# Side chain by side chain: a minibinder and an isochorismatase-like protein

Our target was a bacterial isochorismatase-like domain-containing protein.

Target sequence: MDQYNIRHACPEPGRCALLVIDMQRYFFSIATPILGNVLSIIEACRSKGIRIIFTRHGHRDVSEDGGMLAEWWGDQIDHGSKNWKLIEALKASDADIIIDKNRYSVFHGTGFHEILKSQKIDELIITGVMTNCCCETTARDAFVRDYRVFFVSDATATVNDELHVASLKNLAFGFAYIVSTKLLCGYLSKGDYT

Starting minibinder: SSKRDRLVALAKDLLKEAESFAEKNPEKIDEEDKKDIERARELLEKLKDPNAPKEDFEEFLDVIQDFLERHVEGMEAGIELFNEMFDELHN

Predicted structure:
């Protein structure tokens, strides 16, 4: 994984937000291997005043908002269902920003870009599921919108290592700074990293 | 403490996985499994008390771990995380 950390940058807390993508009950088994790392990153970000943004994937009316996702996957997450809810251990609250989405990219149809601009945020730390779908699509979309993207290799997950590594390779090439949880938390520990 | 609150939240997540499995697969659930889920629910209510003793967390894990290991794929990392957070809270 460190071989994909080929470019170096430090996130700047005043310009940065943490994005926790689709860590919902529907994905719990995929999420458990990274959950500890995601929790550590949330804690580090809160301690530095970095905004925490959670996303939830779901559909209110699949006949209207399902699109190709409904055709491709068949099984969809209903907005408001048990499976739609965020994993309890995240401790997401009404004080956090929570964005509901129905496409891979967090930017699609959500007003996310306008929210970030209003807060003068142009750096994103990406965590969550799935690496090669929502996370990668969002990372690529953020890059073309001129965001500096930090993609956390051991705080993103998908169904197998092959798909995960493929995403890391492509993202490292042209879209994102690939960092580990340890490296990221070291950056956020101001003065502890050289 | 925030560490304690996160551990209780993880306990809720683990119990919900066991309950979801039991709901979807009633034919695979014996009387011991039902008693384990019921006991885990009782313990989770006790854990909401900020003064709950560490022994209640230990019993919760004992009860739910056997169920999850028998029935639910992909829970090993969640169980290990519970142990790590429990140790961190009490050390």
């Amino acid at each position: 994984m460190d071989q994909y950390n080929i470019r170096h940058a430090c996130p700047e807390p005043g310009r940065c937000a943490l994005l926790v993508i689709d860590m919902q009950r529907y994905f719990f088994s995929i999420a458990t291997p990274i959950l500890g790392n995601v929790l550590s990153i949330i804690e580090a970000c809160r301690s530095k005043g970095i905004r925490i943004i959670f996303t939830r994937h779901g559909h209110r009316d699949v006949s209207e908002d399902g699109g190709m996702l409904a055709e491709w996957w068949g099984d969809q997450i209903d907005h408001g269902s048990k499976n739609w809810k965020l994993i309890e251990a995240l401790k997401a609250s009404d004080a956090d920003i929570i964005i509901d989405k129905n496409r891979y990219s967090v930017f699609h149809g959500t007003g996310f870009h306008e929210i970030l601009k209003s807060q003068k945020i142009d750096e994103l730390i990406i965590t969550g599921v799935m690496t090669n779908c929502c996370c990668e699509t969002t990372a690529r979309d953020a890059f073309v919108r001129d965001y500096r993207v930090f993609f956390v290799s051991d705080a993103t997950a998908t169904v197998n290592d092959e798909l995960h590594v493929a995403s890391l390779k492509n993202l490292a090439f042209g879209f994102a700074y690939i960092v580990s949880t340890k490296l990221l938390c070291g950056y956020l520990s101001k003065g502890d990293y050289t | 403490s925030s560490k304690r609150d996160r551990l209780v939240a993880l306990a809720k997540d683990l119990l919900k996985e066991a309950e979801s499995f039991a709901e979807k697969n009633p034919e695979k659930i014996d009387e011991e499994d039902k008693k384990d889920i019921e006991r885990a629910r009782e313990l989770l209510e006790k854990l909401k008390d900020p003064n709950a003793p560490k022994e209640d967390f230990e019993e919760f894990l004992d009860v739910i771990q056997d169920f999850l290991e028998r029935h639910v794929e992909g829970m090993e990392a969640g169980i290990e995380l519970f142990n790590e957070m429990f140790d961190e809270l009490h050390n």

Every structure and every verdict on binding here came from prediction, and none from experiment.

## 1. Leu14→Met/Ser20→Asp

We began with Leu14→Met/Ser20→Asp, a predicted gain over the starting design. Both positions lay in the binder's first helix, where neither original residue had made steady contact with the target. Met14 made none either, but Asp20 formed a salt bridge with Arg25, in a target loop. That charge pair plausibly outweighed a lost contact between binder Met75 and target Ser29, although we could not separate the two replacements. This mutant became the parent.

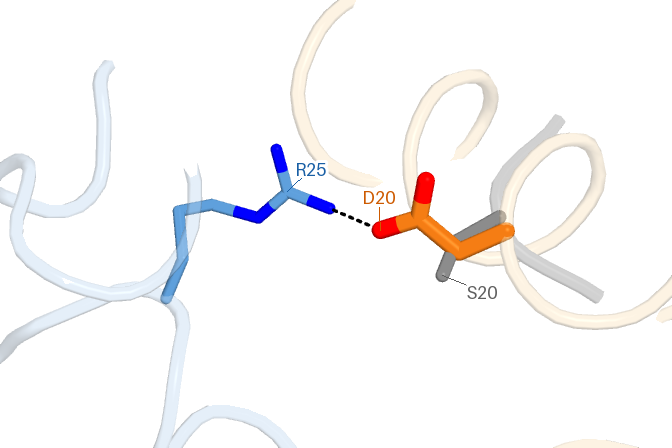
Ser20→Asp beside target Arg25, with the old side chain in gray, the new one in orange and target residues in blue. Only one of the repeated predictions is pictured each time, with dashes for its possible hydrogen bonds; the text goes by what most predictions agree on, which may be fewer bonds.

## 2. Asp13→Lys/Leu81→Phe

Asp13→Lys/Leu81→Phe was predicted to diminish binding sharply, and no reliable pose emerged. Look at what the parent's Asp13 had been doing: it lay against target Phe28, Ile87 and Glu88, and hydrogen-bonded to the backbone of Glu88 and Ala89. A carboxylate can accept bonds from backbone NH groups, which lysine's amine cannot. Leu81, in the binder's fourth helix, had rested on target Leu35 and Gly36, so two patches were altered at once. The parent stayed.

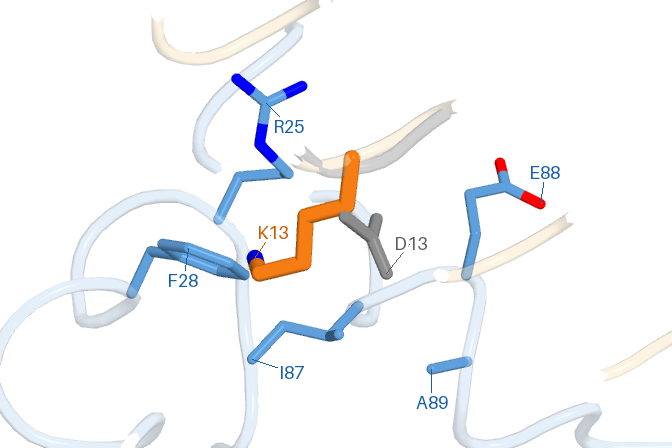
Asp13→Lys, overlaid on the parent's pose, with target Arg25, Phe28 and Ile87 to Ala89.

## 3. Leu10→Met/Asp20→Glu

Leu10→Met/Asp20→Glu scored far below the parent and was dropped. On paper these were mild replacements. Binder Leu10 had touched target Ala89, and methionine was still hydrophobic; Asp20 had paired with target Arg25, and glutamate was still acidic. Yet the mutant could not be placed with confidence. Side-chain length and shape may have mattered, but the contacts did not explain so large a loss.

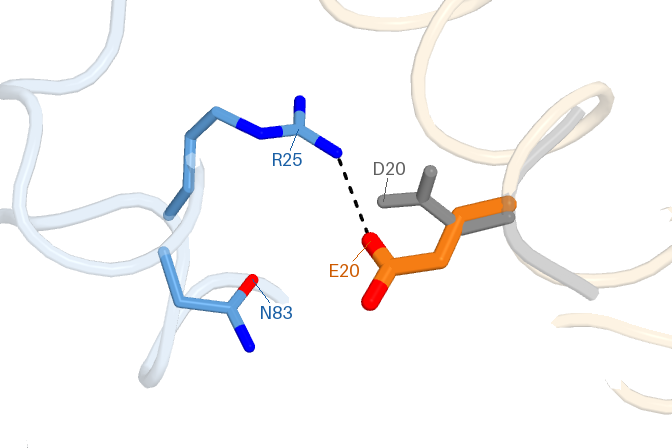
Asp20→Glu with target Arg25 and Asn83.

## 4. Asp13→Ala/Glu17→Ala

With Asp13→Ala/Glu17→Ala came a large predicted loss, and the parent stood. These two acids sat one turn apart on the binder's first helix. Alanine could supply neither Asp13's hydrogen bonds to the target backbone nor Glu17's salt bridge to target Arg25, and it offered less surface to target Phe28, which both had touched. Either removal could have contributed to the lack of a credible pose.

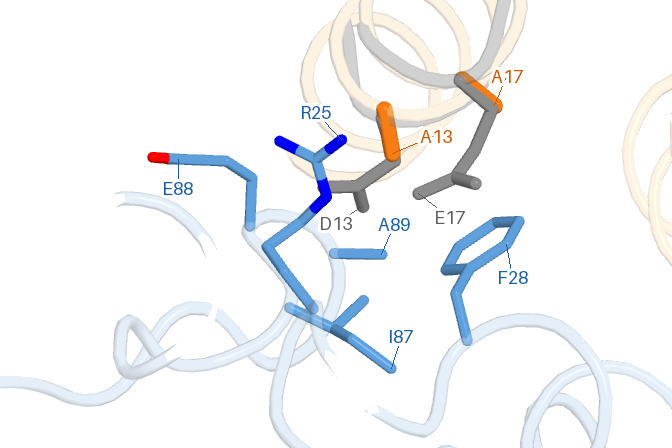
Asp13→Ala/Glu17→Ala, superposed on the parent's pose, near target Arg25, Phe28, Glu88 and Ala89.

## 5. Lys12→Glu/Asp13→Gly/Lys16→Arg

Lys12→Glu/Asp13→Gly/Lys16→Arg was computed to be strongly unfavorable and was set aside. With no dependable pose, we could reason only from the parent. Binder Lys12 had leaned on target Glu88, so glutamate there risked repulsion. Glycine erased the Asp13 side chain and probably loosened the helix. Binder Lys16 had been in a mixed position, bridging to Glu88 but crowding the positive target Arg25, and arginine kept that same charge.

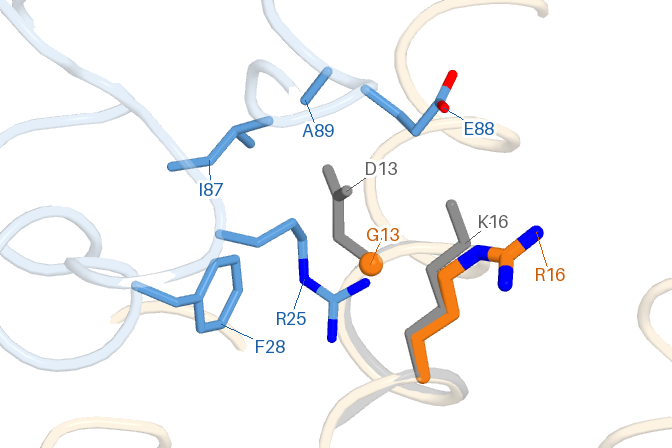
Asp13→Gly and Lys16→Arg, mapped onto the parent's pose, with target Arg25, Phe28 and Glu88.

## 6. Arg6→Asp/Glu17→Gln

The prediction for Arg6→Asp/Glu17→Gln was a steep loss, without a trustworthy complex, so we kept the parent. Binder Arg6 had only grazed target Glu43, Ala89 and Lys91, but reversing its charge might have set it against Glu43. Glutamine preserved the size of binder Glu17, which lay on target Phe28, while removing the charge that paired with Arg25. We could not apportion the damage.

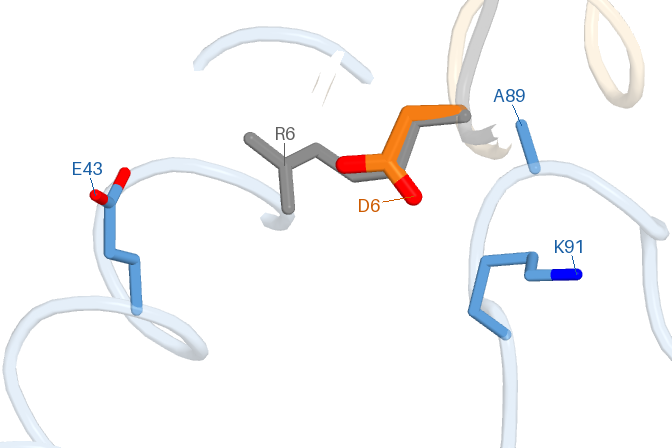
Arg6→Asp, placed on the parent's pose, with target Glu43, Ala89 and Lys91.

## 7. Leu10→Ile/Lys16→Phe/Glu17→Asp

Leu10→Ile/Lys16→Phe/Glu17→Asp scored below the parent and was not kept. Binder Ile10 only brushed target Ala89. Phe16 lay against target Arg25 and Lys82, but gave up lysine's salt bridge to Glu88. The shorter Asp17 still touched target Phe28 but no longer paired with Arg25, and binder Asp20 lost its bridge too. Leaving that arginine without an acidic partner was a likely cost.

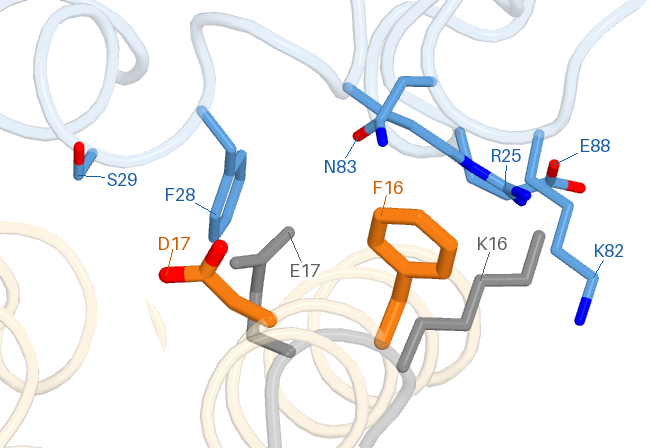
Lys16→Phe and Glu17→Asp among target Arg25, Phe28, Lys82 and Glu88.

## 8. Lys16→Asp/Ala77→Ser

Lys16→Asp/Ala77→Ser was predicted to boost binding greatly, and it became the parent. Where lysine had put a positive charge beside target Arg25, Asp16 made a salt bridge with it. The old bridge from position 16 to target Glu88 disappeared, as did the one from binder Glu17 to Arg25. Meanwhile, binder Arg6 gained a hydrogen bond to the target's Ala89 backbone and settled against Lys91.

In the fourth helix, Ser77 touched target Thr32 and Pro33 just as alanine had. Turning repulsion into attraction at position 16 therefore seemed the likelier explanation, though neither replacement was tested alone.

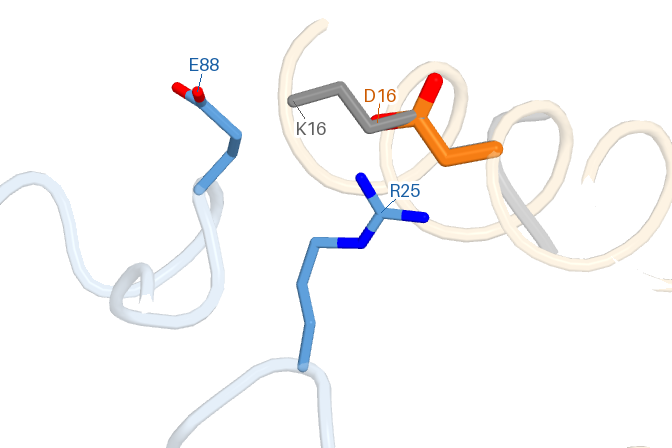
Lys16→Asp with target Arg25 and Glu88.

## 9. Ala9→Trp/Asp13→Met

Against this new parent, Ala9→Trp/Asp13→Met was a heavy predicted loss and went no further. Binder Ala9 had sat against target Glu88, where tryptophan may simply have been too big. Methionine might have suited the nearby target Phe28 and Ile87, but could not reproduce Asp13's hydrogen bonds to the backbone. No convincing pose was found.

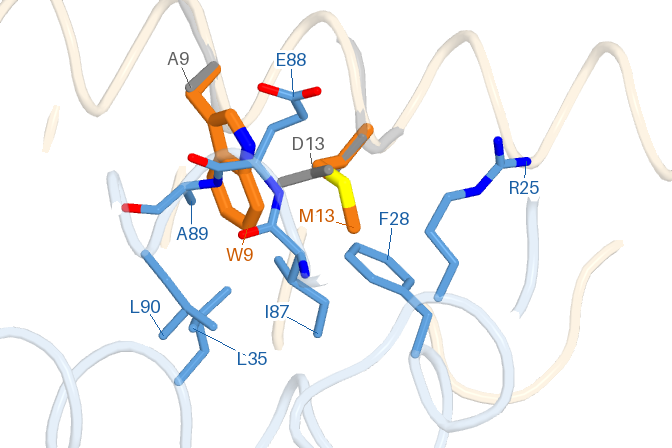
Ala9→Trp/Asp13→Met, overlaid on the parent's pose, with target Phe28, Leu35 and Ile87 to Leu90.

## 10. Leu10→Ile/Asp13→Ser/Gly78→Asp

Leu10→Ile/Asp13→Ser/Gly78→Asp also scored far below the parent, had no reliable placement and was discarded. Serine could hydrogen-bond, but lacked Asp13's reach and charge for the target's Glu88 and Ala89 backbone. Isoleucine changed the shape facing Ala89. And binder Gly78, which had just skimmed target Thr32, acquired a charged side chain in what may have been a tight space.

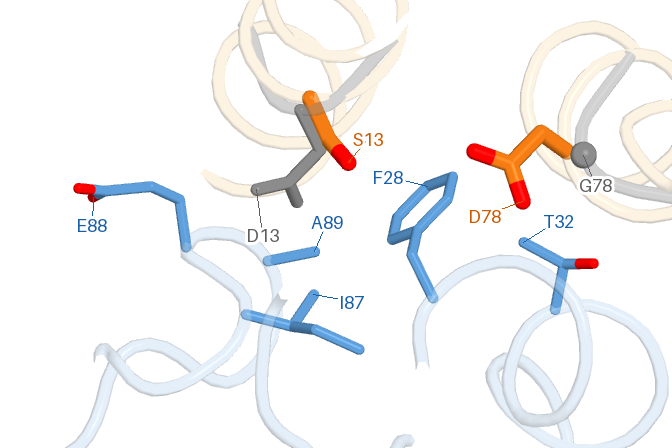
Asp13→Ser and Gly78→Asp, superposed on the parent's pose, with target Phe28, Thr32, Glu88 and Ala89.

## 11. Arg6→Asn/Asp13→Phe

For Arg6→Asn/Asp13→Phe, the computed effect was highly unfavorable, leaving the parent in place and the mutant's pose uncertain. Binder Arg6 had been lying against target Leu39 and Lys91 and bonding to the Ala89 backbone, a span probably beyond asparagine. Phenylalanine had no polar group to stand in for Asp13. Both side chains that bonded to this stretch of target backbone were thus gone.

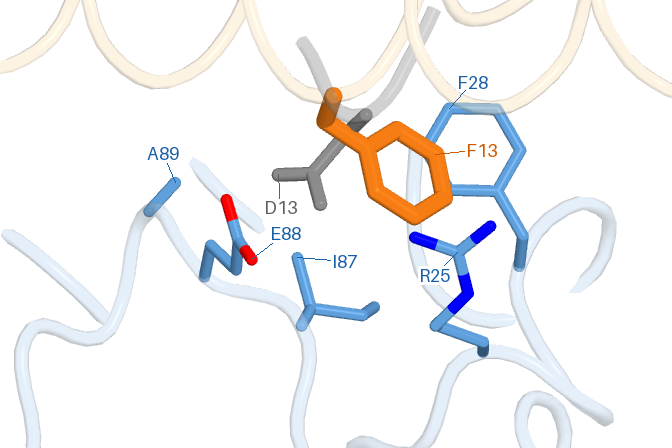
Asp13→Phe with target Arg25, Phe28 and Ile87 to Ala89.

## 12. Asp13→Asn/Ser77→Glu

Asp13→Asn/Ser77→Glu gave a large predicted loss and was rejected. Here the binder docked differently. Asn13 left the target's Glu88 region and hydrogen-bonded to Thr32 and the Ser29 backbone. Binder Glu77 went the other way, leaving Thr32 and Pro33 to pair with target Arg25 and bond to the Glu88 backbone, close to that residue's own negative charge. It looked as though this target site had recruited another carboxylate once Asp13 was gone.

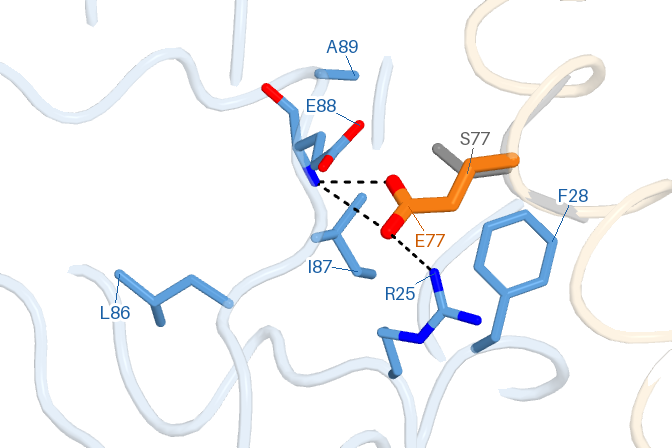
Ser77→Glu, with the parent laid onto the mutant's pose, near target Arg25, Phe28 and Leu86 to Ala89.

## 13. Arg6→His/Asp16→Glu/Leu81→Phe

Arg6→His/Asp16→Glu/Leu81→Phe was predicted to diminish binding, so the parent remained. Binder His6 still touched target Leu39 and Lys91, but lacked the bond to the Ala89 backbone. Glu16 kept the salt bridge to target Arg25 while losing the close fit against it. Those losses apparently outweighed the additions: Phe81 reached target Leu39 as well as Leu35 and Gly36, and binder Lys12 paired with target Glu88.

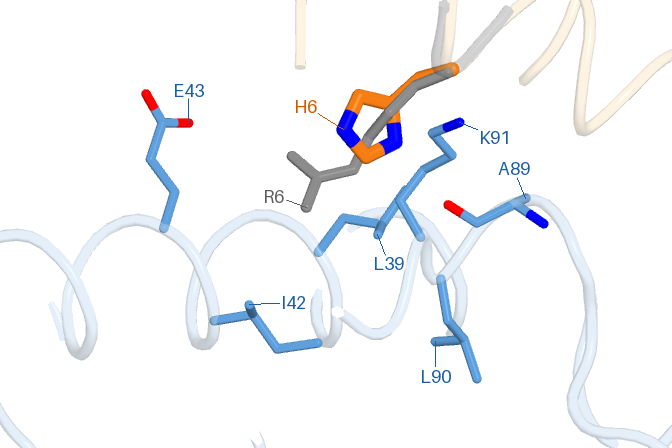
Arg6→His with target Leu39, Glu43, Ala89 and Lys91.

## 14. Glu17→Gln/Leu81→Ala

Glu17→Gln/Leu81→Ala scored well below the parent, a large drop, and was not carried forward. Gln17 kept the contact with target Phe28, but Ala81 lost target Leu35 and Gly36 and merely brushed Thr32. Binder Gly74 lost its backbone hydrogen bond to Thr32, while Ser77 gained a bond to that threonine and Leu10 reached Phe28. The missing leucine was the obvious suspect, though removing an acid near target Arg25 may also have counted.

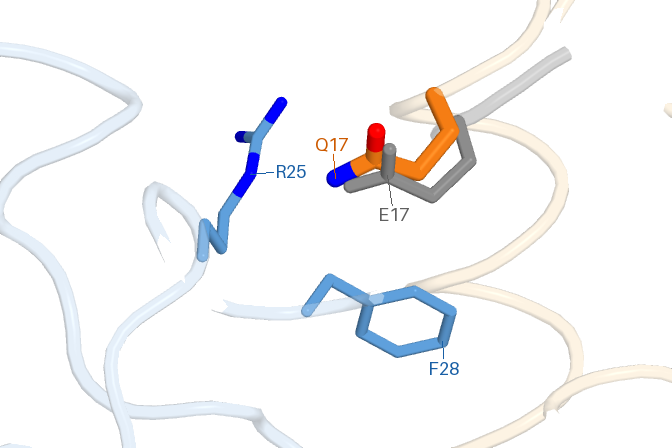
Glu17→Gln with target Arg25 and Phe28.

## 15. Glu69→Asp/Gly78→Ala/Asn83→Glu

Glu69→Asp/Gly78→Ala/Asn83→Glu was computed to be favorable and became the parent. Binder positions 69 and 83, in the third and fourth helices, had no lasting target contact before or after. Ala78, however, nestled against target Phe28 and Thr32, where glycine had hardly reached Thr32, and binder Met75 regained target Ser29. A methyl group filling a small gap, and perhaps steadying the helix, was a reasonable explanation, though the other replacements may have helped.

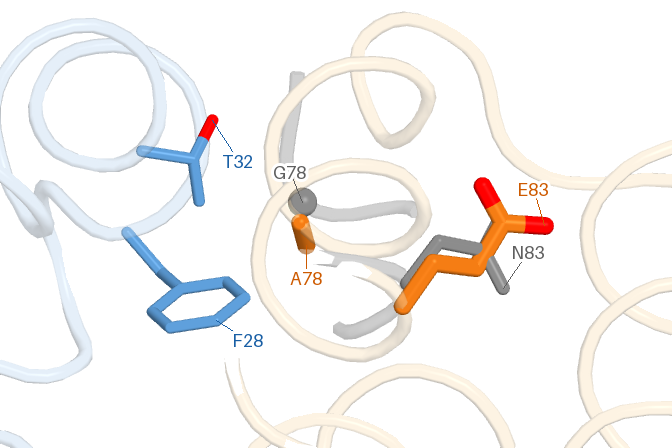
Gly78→Ala and Asn83→Glu on the binder, with target Phe28 and Thr32.

## 16. Ala9→Gly/Phe21→Tyr/Leu89→Val

Ala9→Gly/Phe21→Tyr/Leu89→Val scored about level with the parent, which we retained. Without its methyl group, binder position 9 traded a firm contact with target Glu88 for glancing ones with Glu88, Ala89 and Lys91. Binder positions 21 and 89 stayed out of steady contact. Binder Leu10 shifted from target Ala89 to Phe28, and Met85 picked up target Leu39, so small changes may have cancelled.

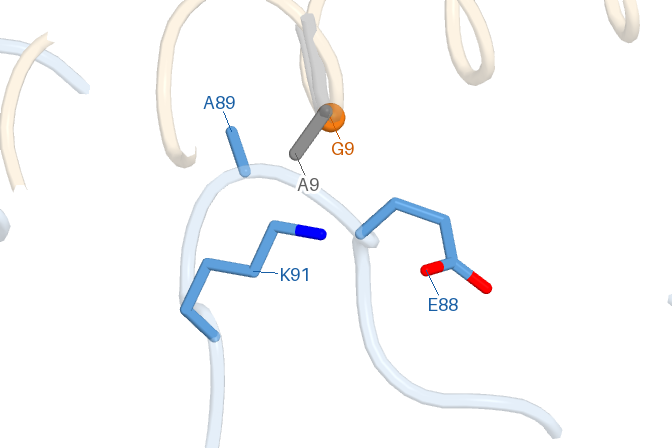
Ala9→Gly with target Glu88, Ala89 and Lys91.

## What the predictions favored

The best design was mutant 15, predicted with a confident interface to bind far better than the start. It carried Leu14→Met/Lys16→Asp/Ser20→Asp/Glu69→Asp/Ala77→Ser/Gly78→Ala/Asn83→Glu.

Final sequence: SSKRDRLVALAKDMLDEAEDFAEKNPEKIDEEDKKDIERARELLEKLKDPNAPKEDFEEFLDVIQDFLDRHVEGMESAIELFEEMFDELHN

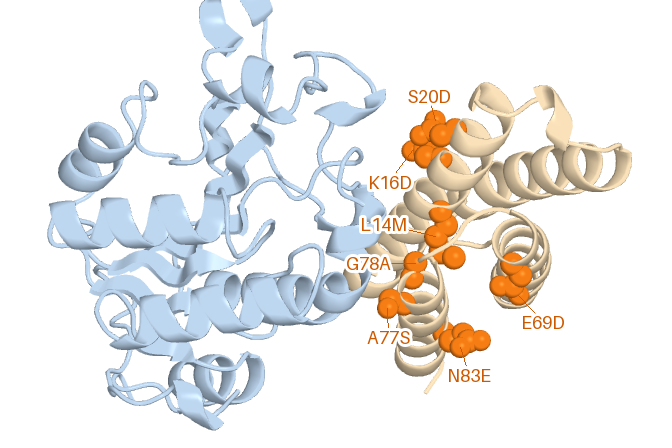
The final complex, with the target in pale blue, the binder in pale orange and side chains that differ from the start as orange spheres.

So what did this target want? Since replacements always came in groups, these lessons were inferences. On the binder's first helix, the predictions favored aspartate at 13, bonded to the target's Glu88 and Ala89 backbone; every mutant lacking it suffered a large predicted loss. They favored aspartates at 16 and 20 for target Arg25, with Glu17 retained against Phe28. Arg6 supplied a further bond to the Ala89 backbone, beside a small residue at 9 and leucine at 10. Binder Lys12 and Glu23 added salt bridges to target Glu88 and Lys82, though position 23 was never varied.

On the fourth helix, the predictions favored a close fit: Met75 against target Phe28 and Ser29, small side chains at 77 and 78 around Thr32, and Leu81 over Leu35 and Gly36. They argued against a positive charge facing target Arg25, lengthening the aspartates to glutamate, bulk at 9, acids at 77 or 78, shrinking Leu81 and, most consistently, giving up Asp13.